# Fitting a nanobody to a DNA ligase D phosphoesterase domain

How does a nanobody hold a surface where small hydrophobic patches lie among histidines, charged side chains and glycine-rich loops? It has to cover the nonpolar parts without stripping water from polar groups that then find no partner. That was the problem posed by our target, a DNA ligase D 3'-phosphoesterase domain-containing protein.

The target sequence: MPIFVIQEHHARSNHWDFRLEKNKKLKSWAITKTPPKSKNVKRLAIQTPDHPYSYRNFEGEIKEGYGKGIVKIWDKGKYELDSWKKDKIVFHLNGNKLKGKYVLLKTNYGKAKNGWLFFKIK

The starting nanobody: EVQLLESGGGEVQPGGSLRLSCAASGFTLTGFSSSWYRQAPGKQREWVSTIFIGDVTDYAESVKGRFTISRDNAKNTLYLQMSSLRAEDTAVYYCATWGGSGGGGLGGFKSYWGQGTLVTVKP

Structure prediction before any mutation:
């Protein structure tokens, strides 16, 4: 089964990087608020460049620059894919924090070019 | 003011070598992921290489083993060492840095781009 990981960047501005294993890469989205644990929460998730699979376990300190801080794994697990379409991805997460059926839906909300909505459905 | 300035392009014979530089100002490269892209005439811009936070690197299959991405933190400069150059490597090369995942300075969850430097591999 493919993996997911969420890496939390504790810095001046906190964010979470949600990553889904696909075709030996990590498809990636940045989220500026706590990832959604309950179904009434929708988060703006900005698609970022794909990361190599080896990045899935990265934790460490970034010692300089605006992003100075600590990267820690916030959640990880396996996921089961329901569908992967150009503008909509539906999947089941089995993590320590995030469990259940989730959607990433491409959107123009917030004027971001690579913006998606990330949310749980039952 | 955030700026990325590429240099080091030029004409080179097949099999030759060239080092591209991208000088960054207004932010520190170490805190962000940075990439090289290229665009040949009449073609779409294509990804070449990325150096990620934590100094993990990745390369397009077409350049693996021939190109090396690196970063000099003291000079705040990104490099692309190119060797065994081929005619298909002829393109304008762009430096880009992703600002969203690192947070500050370069925020806005978008890529910041230089103006490009031309590499021509002559027959």
């Amino acid at each position: 089964m493919p993996i997911f990981v969420i890496q939390e960047h504790h810095a001046r501005s906190n964010h979470w990087d949600f990553r889904l294993e696909k075709n030996k890469k990590l498809k990636s989205w940045a989220i500026t608020k706590t990832p959604p644990k309950s179904k009434n929460v929708k988060r703006l998730a900005i698609q970022t460049p794909d990361h190599p699979y080896s990045y899935r376990n990265f934790e460490g300190e970034i010692k300089e620059g605006y992003g100075k801080g600590i990267v820690k794994i916030w959640d990880k697990g396996k996921y089961e894919l329901d569908s992967w379409k150009k503008d909509k991805i539906v999947f089941h997460l089995n993590g320590n924090k995030l469990k259940g059926k989730y959607v990433l839906l491409k959107t123009n909300y917030g004027k971001a070019k690579n913006g998606w909505l990330f949310f749980k459905i039952k | 003011e955030v700026q990325l300035l590429e240099s080091g392009g030029g004409e080179v014979q097949p099999g030759g070598s060239l080092r591209l530089s991208c000088a960054a100002s207004g932010f520190t490269l170490t805190g962000f992921s940075s990439s090289w892209y290229r665009q040949a005439p009449g073609k779409q811009r294509e990804w070449v290489s990325t150096i990620f936070i934590g100094d993990v690197t990745d390369y397009a299959e077409s350049v693996k083993g021939r190109f090396t991405i690196s970063r000099d933190n003291a000079k705040n400069t990104l490099y692309l060492q190119m060797s065994s150059l081929r005619a298909e490597d002829t393109a304008v090369y762009y430096c880009a840095t992703w600002g969203g995942s690192g947070g500050g300075g370069l925020g806005g969850f978008k890529s910041y781009w230089g103006q490009g430097t031309l590499v021509t591999v002559k027959p």

In this ranked series, each variant was made from the running best and compared with it. Residues were numbered sequentially along each chain, not by an antibody scheme, and every mutation was in the binder. All structures and outcomes were computed predictions, and none was checked by experiment.

## 1. Asp58 to Asn, Phe109 to Arg

With Asp58 to Asn in CDR2 and Phe109 to Arg in CDR3, the nanobody was predicted to bind worse. The aspartate had formed a salt bridge with target Lys25, and the phenylalanine had covered target Ala30, Thr32 and Ile46. Removing the negative charge or bringing a positive one to that largely nonpolar patch could each have hurt, but the variant could not be placed reliably.

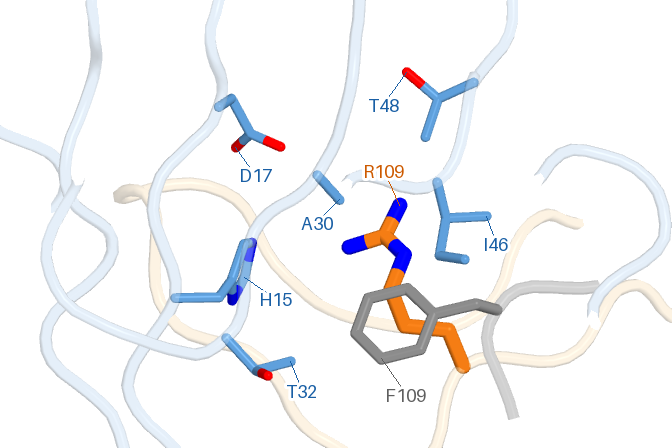
Phe109 to Arg, overlaid on the earlier pose near target Ala30, Thr32 and Ile46, with the old side chain gray, the new one orange and target residues blue. Each close-up shows one of several predicted models, with close polar atoms joined by dashes; the description keeps to bonds found in a majority of the models.

## 2. Asp58 to Ser, Gly104 to Phe

Predicted affinity fell with Asp58 to Ser and Gly104 to Phe. Serine could not supply the salt bridge, and a bulky ring replaced a CDR3 glycine that had only grazed target Tyr66. The binding geometry was uncertain, and the two effects could not be separated.

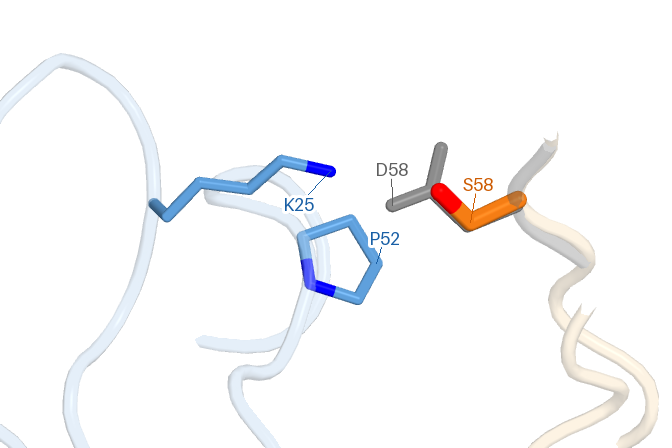
Asp58 to Ser, overlaid on the earlier pose beside target Lys25 and Pro52.

## 3. Val56 to Gln, Gly104 to Ile

Combining Val56 to Gln with Gly104 to Ile was predicted to be damaging. The CDR2 valine had rested against target Pro52 and Tyr55. Polar glutamine may have suited those rings poorly, or isoleucine may have constrained CDR3, but no dependable structure emerged to tell us.

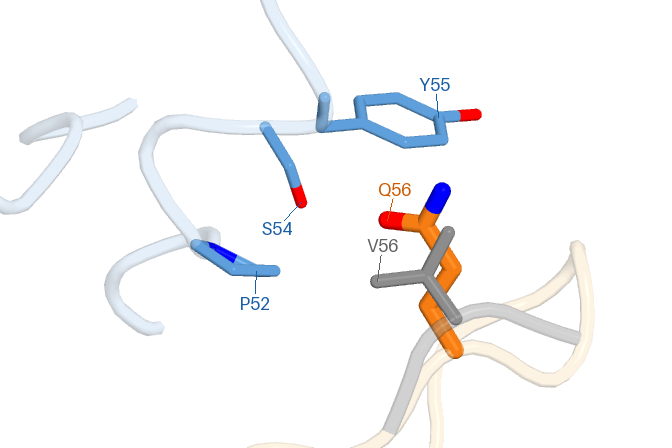
Val56 to Gln near target Pro52, Ser54 and Tyr55.

## 4. Ser101 to Trp

Ser101 to Trp in CDR3 left predicted binding about the same. The serine had just brushed target His15, whereas tryptophan hydrogen-bonded to it and lay against target His15, Ala30 and Thr32. Meanwhile, binder Trp98 lost target Ile46 and Thr48, and binder Phe109 also lost Ile46. Gains and losses apparently cancelled, and the start remained the running best.

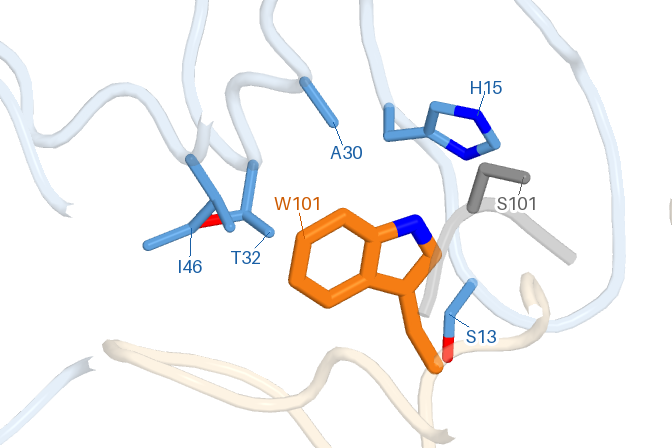
Ser101 to Trp near target His15, Ala30 and Thr32, with the old binder overlaid on the new pose.

## 5. Phe32 to Leu, Gly100 to Phe

Phe32 to Leu in CDR1, together with Gly100 to Phe in CDR3, made predicted binding stronger. Leucine gave up the old ring's contact with target Tyr66. Position 100, previously without a steady partner, now covered target His15, Ala30 and Thr32.

Binder Ser101 picked up target Tyr66 and binder Leu106 reached target Leu44, although Trp98 and Phe109 in the same loop lost some packing. Burying the new ring plausibly drove the gain, but neither mutation was tried alone. Both were carried forward.

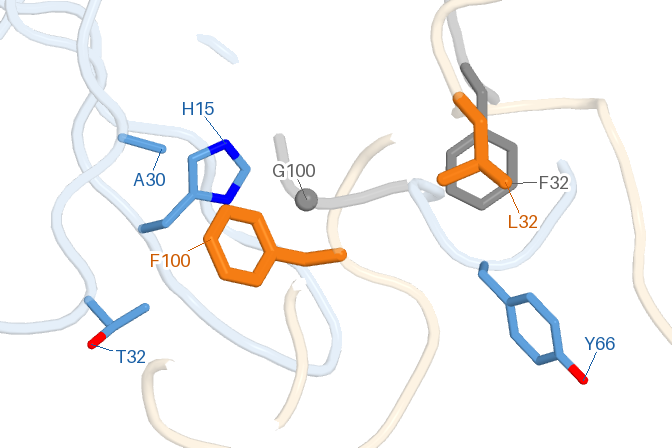
Gly100 to Phe and Phe32 to Leu, with target His15, Ala30, Thr32 and Tyr66.

## 6. Phe109 to Tyr

Predicted affinity rose with Phe109 to Tyr, which joined the running best. Both rings lay against target Ile46 and Thr48, so the contacts did not explain the difference. Perhaps the hydroxyl suited a partly polar environment while the ring preserved the packing.

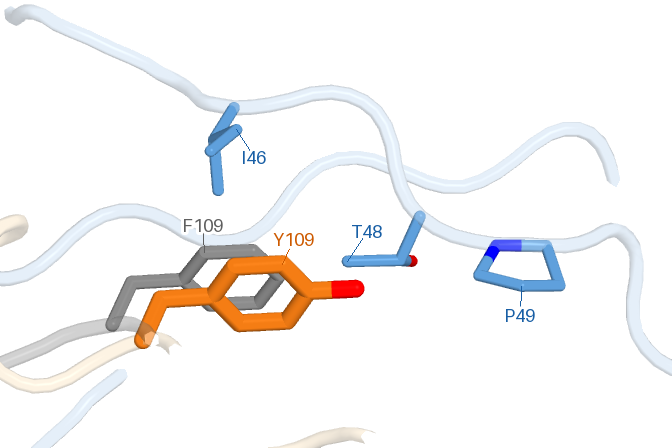
Phe109 to Tyr beside target Ile46, Thr48 and Pro49.

## 7. Phe52 to Met

Phe52 to Met in CDR2 was predicted to be severely damaging. The ring had stretched along target Asp50, His51 and Pro52. Methionine traded Asp50 for target Tyr55, and neighbouring binder Ile53 lost its backbone hydrogen bond to that tyrosine. New contacts elsewhere did not compensate, suggesting that the flat, rigid ring had helped to seat CDR2.

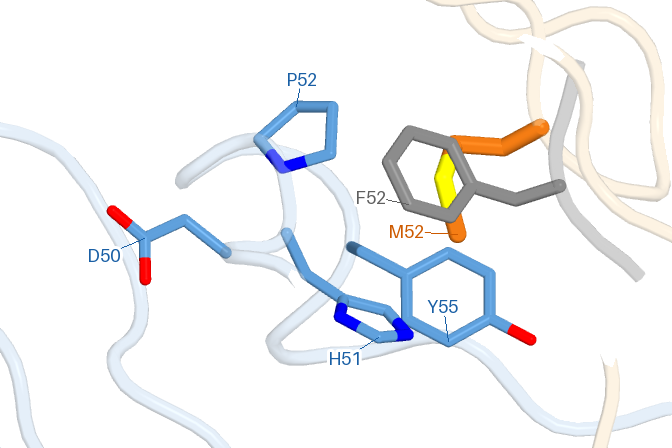
Phe52 to Met with target Asp50, His51, Pro52 and Tyr55.

## 8. Gly31 to His

Predicted binding was weaker after Gly31 to His in CDR1. Glycine had skimmed target Ile62, Glu64 and Gly67, and histidine settled against target Ile62 and Lys68. However, binder Gly103 lost its backbone hydrogen bond to target Ser13, so filling space here may have disturbed the fit of CDR3.

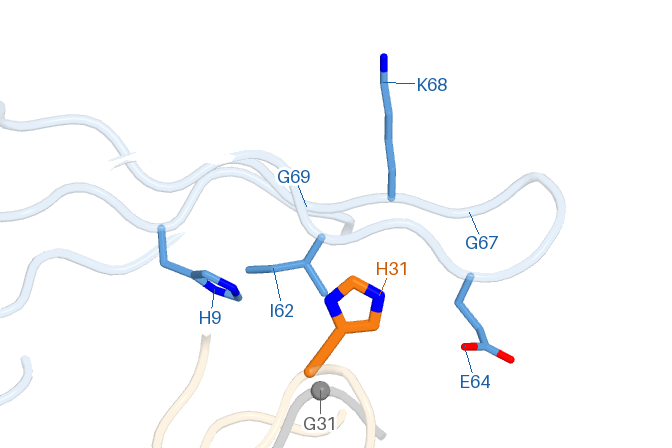
Gly31 to His among target Ile62, Glu64, Gly67 and Lys68.

## 9. Gly105 to Ser

The variant carrying Gly105 to Ser in CDR3 was predicted to bind worse. Either residue made only glancing contact with target Thr32, which left the result unexplained. The loop may have needed a backbone shape more accessible to glycine.

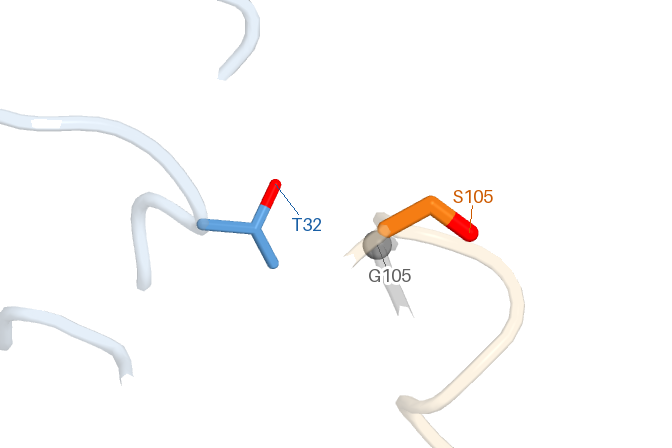
Gly105 to Ser near target Thr32.

## 10. Ile53 to Tyr, Gly54 to Glu

When Ile53 to Tyr was paired with Gly54 to Glu in CDR2, predicted affinity fell sharply. Isoleucine had leaned on target Ile62 and made a backbone hydrogen bond to target Tyr55, while glycine lay at the edge of target Phe58 and Ile62. Extra bulk or a charge could have been costly in this hydrophobic corner, though the modelled complex was too uncertain to show how.

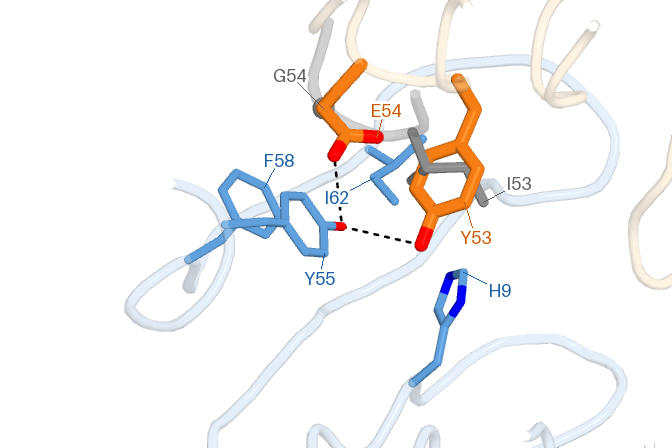
Ile53 to Tyr and Gly54 to Glu, with target His9, Tyr55, Phe58 and Ile62.

## 11. Gly102 to Asn

Gly102 to Asn in CDR3 weakened predicted binding. Glycine had no lasting partner, whereas asparagine reached target Arg12, and binder Thr30 gained a backbone hydrogen bond with target Tyr66. As in step 8, though, the bond from binder Gly103 to target Ser13 disappeared, possibly because the loop changed shape.

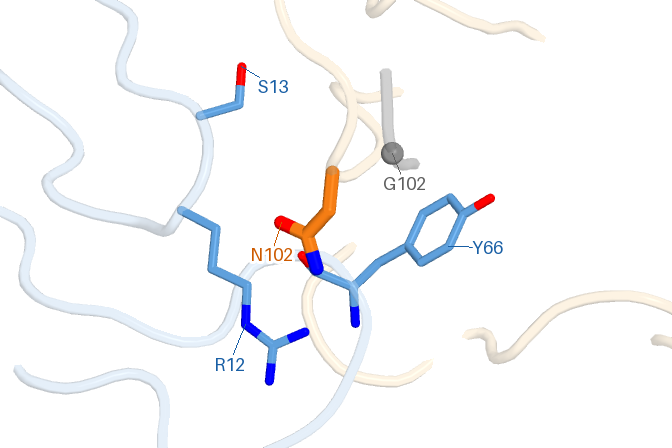
Gly102 to Asn near target Arg12, Ser13 and Tyr66.

## 12. Asp58 to Ser, Phe100 to Ser

With Asp58 to Ser and Phe100 to Ser, the design was predicted to bind far worse. These mutations removed both the charge facing target Lys25 and the ring covering target His15, Ala30 and Thr32. No reliable binding arrangement emerged, and each mutation's share of the loss remained unknown.

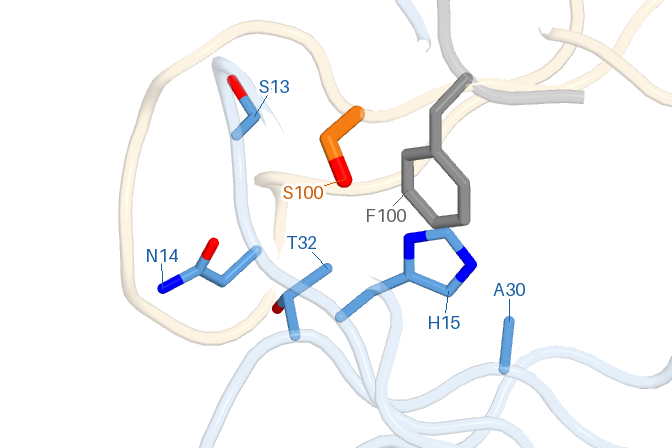
Phe100 to Ser with target His15, Ala30 and Thr32.

## 13. Leu106 to Gly

Leu106 to Gly in CDR3 lowered predicted affinity. Leucine had spanned target Thr32 and the strand residues Leu44, Ala45 and Ile46, while glycine held none of them. Binder Gly103 also let go of target Ser13. The likely cost was lost hydrophobic burial and a looser loop.

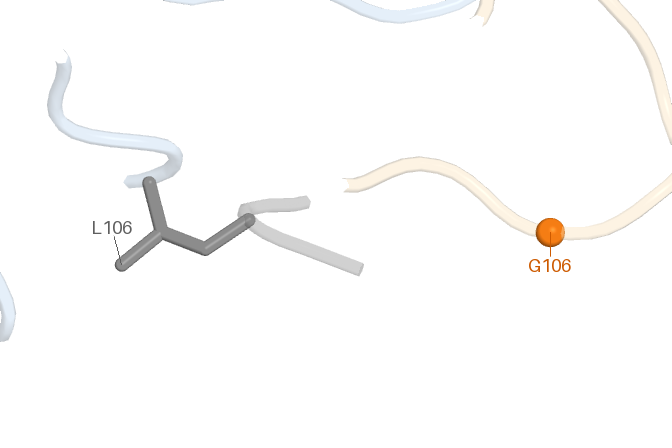
Leu106 to Gly, with the old binder overlaid on the new pose.

## 14. Phe52 to Thr

Phe52 to Thr was predicted to be damaging. Threonine touched target Pro52 and Tyr55 but abandoned Asp50 and His51, and binder Ile53 again lost its backbone hydrogen bond. This supported a seating role for the ring, although the contacts did not explain why methionine had cost more.

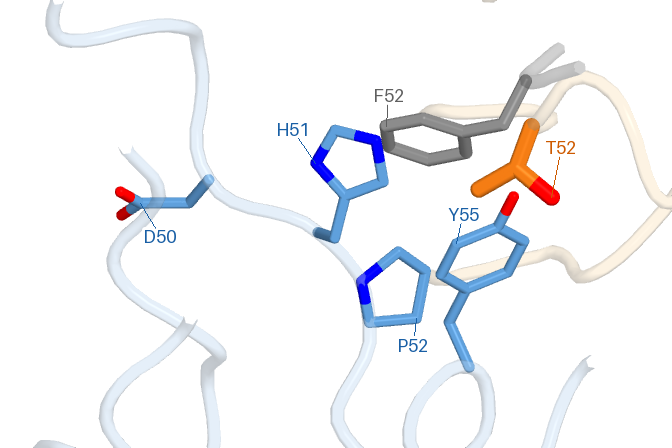
Phe52 to Thr beside target Asp50, His51, Pro52 and Tyr55.

## 15. Ser101 to Trp

Made on the running best from step 6, Ser101 to Trp was predicted to be advantageous and was kept. Like the serine, tryptophan lay against target Tyr66, but it offered a broader, aromatic face. Binder Gly31 gained a backbone-to-backbone hydrogen bond with target Gly67, and binder Phe100 reached target Ser13.

Why did this differ from step 4? There, tryptophan had taken the patch around target His15, at the expense of other contacts. Now binder Phe100 filled that patch and binder Phe32 had become leucine, which may have left room beside target Tyr66. The value of a mutation depended on the sequence around it.

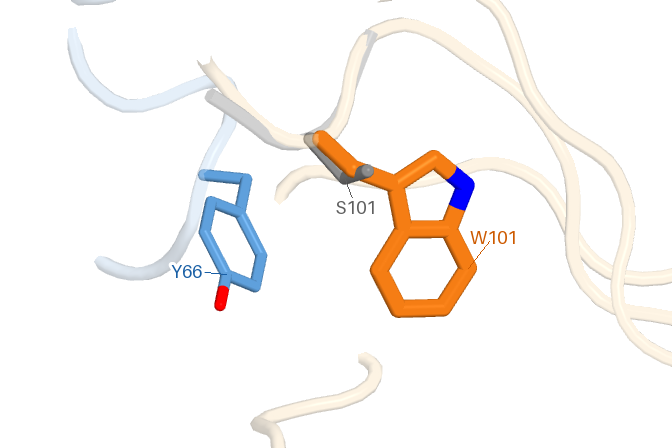
Ser101 to Trp beside target Tyr66.

## 16. Phe52 to Thr

With binder Trp101 in place, Phe52 to Thr made predicted binding weaker. Threonine kept target His51 and Pro52 and reached Tyr55, yet the contact with target Asp50 and the backbone hydrogen bond of binder Ile53 vanished. Those losses accompanied every replacement at position 52, making them a plausible common cause.

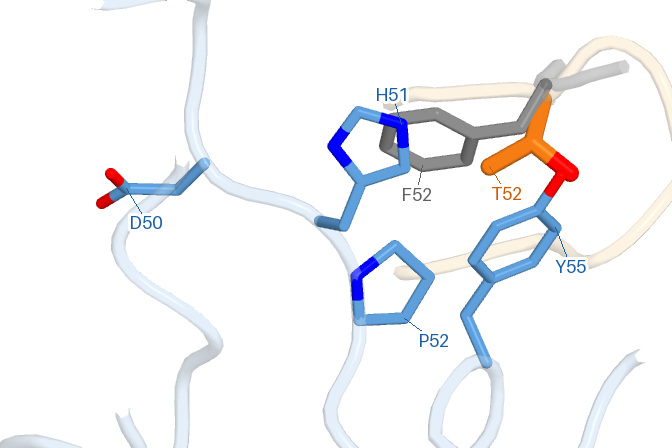
Phe52 to Thr with target Asp50, His51, Pro52 and Tyr55.

## What the predictions favored

The overall best came from step 15 and carried Phe32 to Leu, Gly100 to Phe, Ser101 to Trp and Phe109 to Tyr. It was predicted to bind far better than the start, with a confidently modelled interface.

Its sequence: EVQLLESGGGEVQPGGSLRLSCAASGFTLTGLSSSWYRQAPGKQREWVSTIFIGDVTDYAESVKGRFTISRDNAKNTLYLQMSSLRAEDTAVYYCATWGFWGGGGLGGYKSYWGQGTLVTVKP

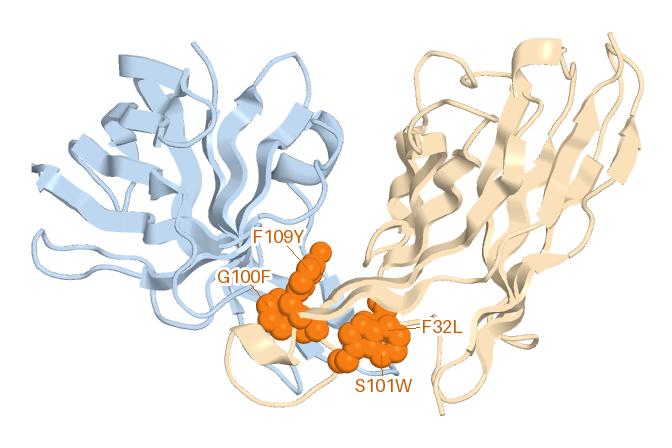
The final complex, with the target pale blue, the binder pale orange and side chains that differ from the start as orange spheres.

In the binder's CDR3, the predictions favored large side chains, each with its own patch. These were Phe100 over target His15, Ala30 and Thr32, Trp101 against target Tyr66, aliphatic Leu106 along target Leu44 to Ile46, and Tyr109 on target Ile46 and Thr48.

In CDR2, they favored an aromatic ring at position 52, lying along target Asp50 to Pro52. They also pointed to aliphatic residues at binder positions 53 and 56 and an acid at 58 facing target Lys25, though that evidence came only from paired mutations.

The changes to avoid were replacing binder Phe52, stripping binder Leu106, and enlarging the binder glycines at 31, 102 and 105, and less certainly at 54 and 104. Overall, the predictions favored added packing that preserved the backbone hydrogen bonds to target Ser13 and Tyr55.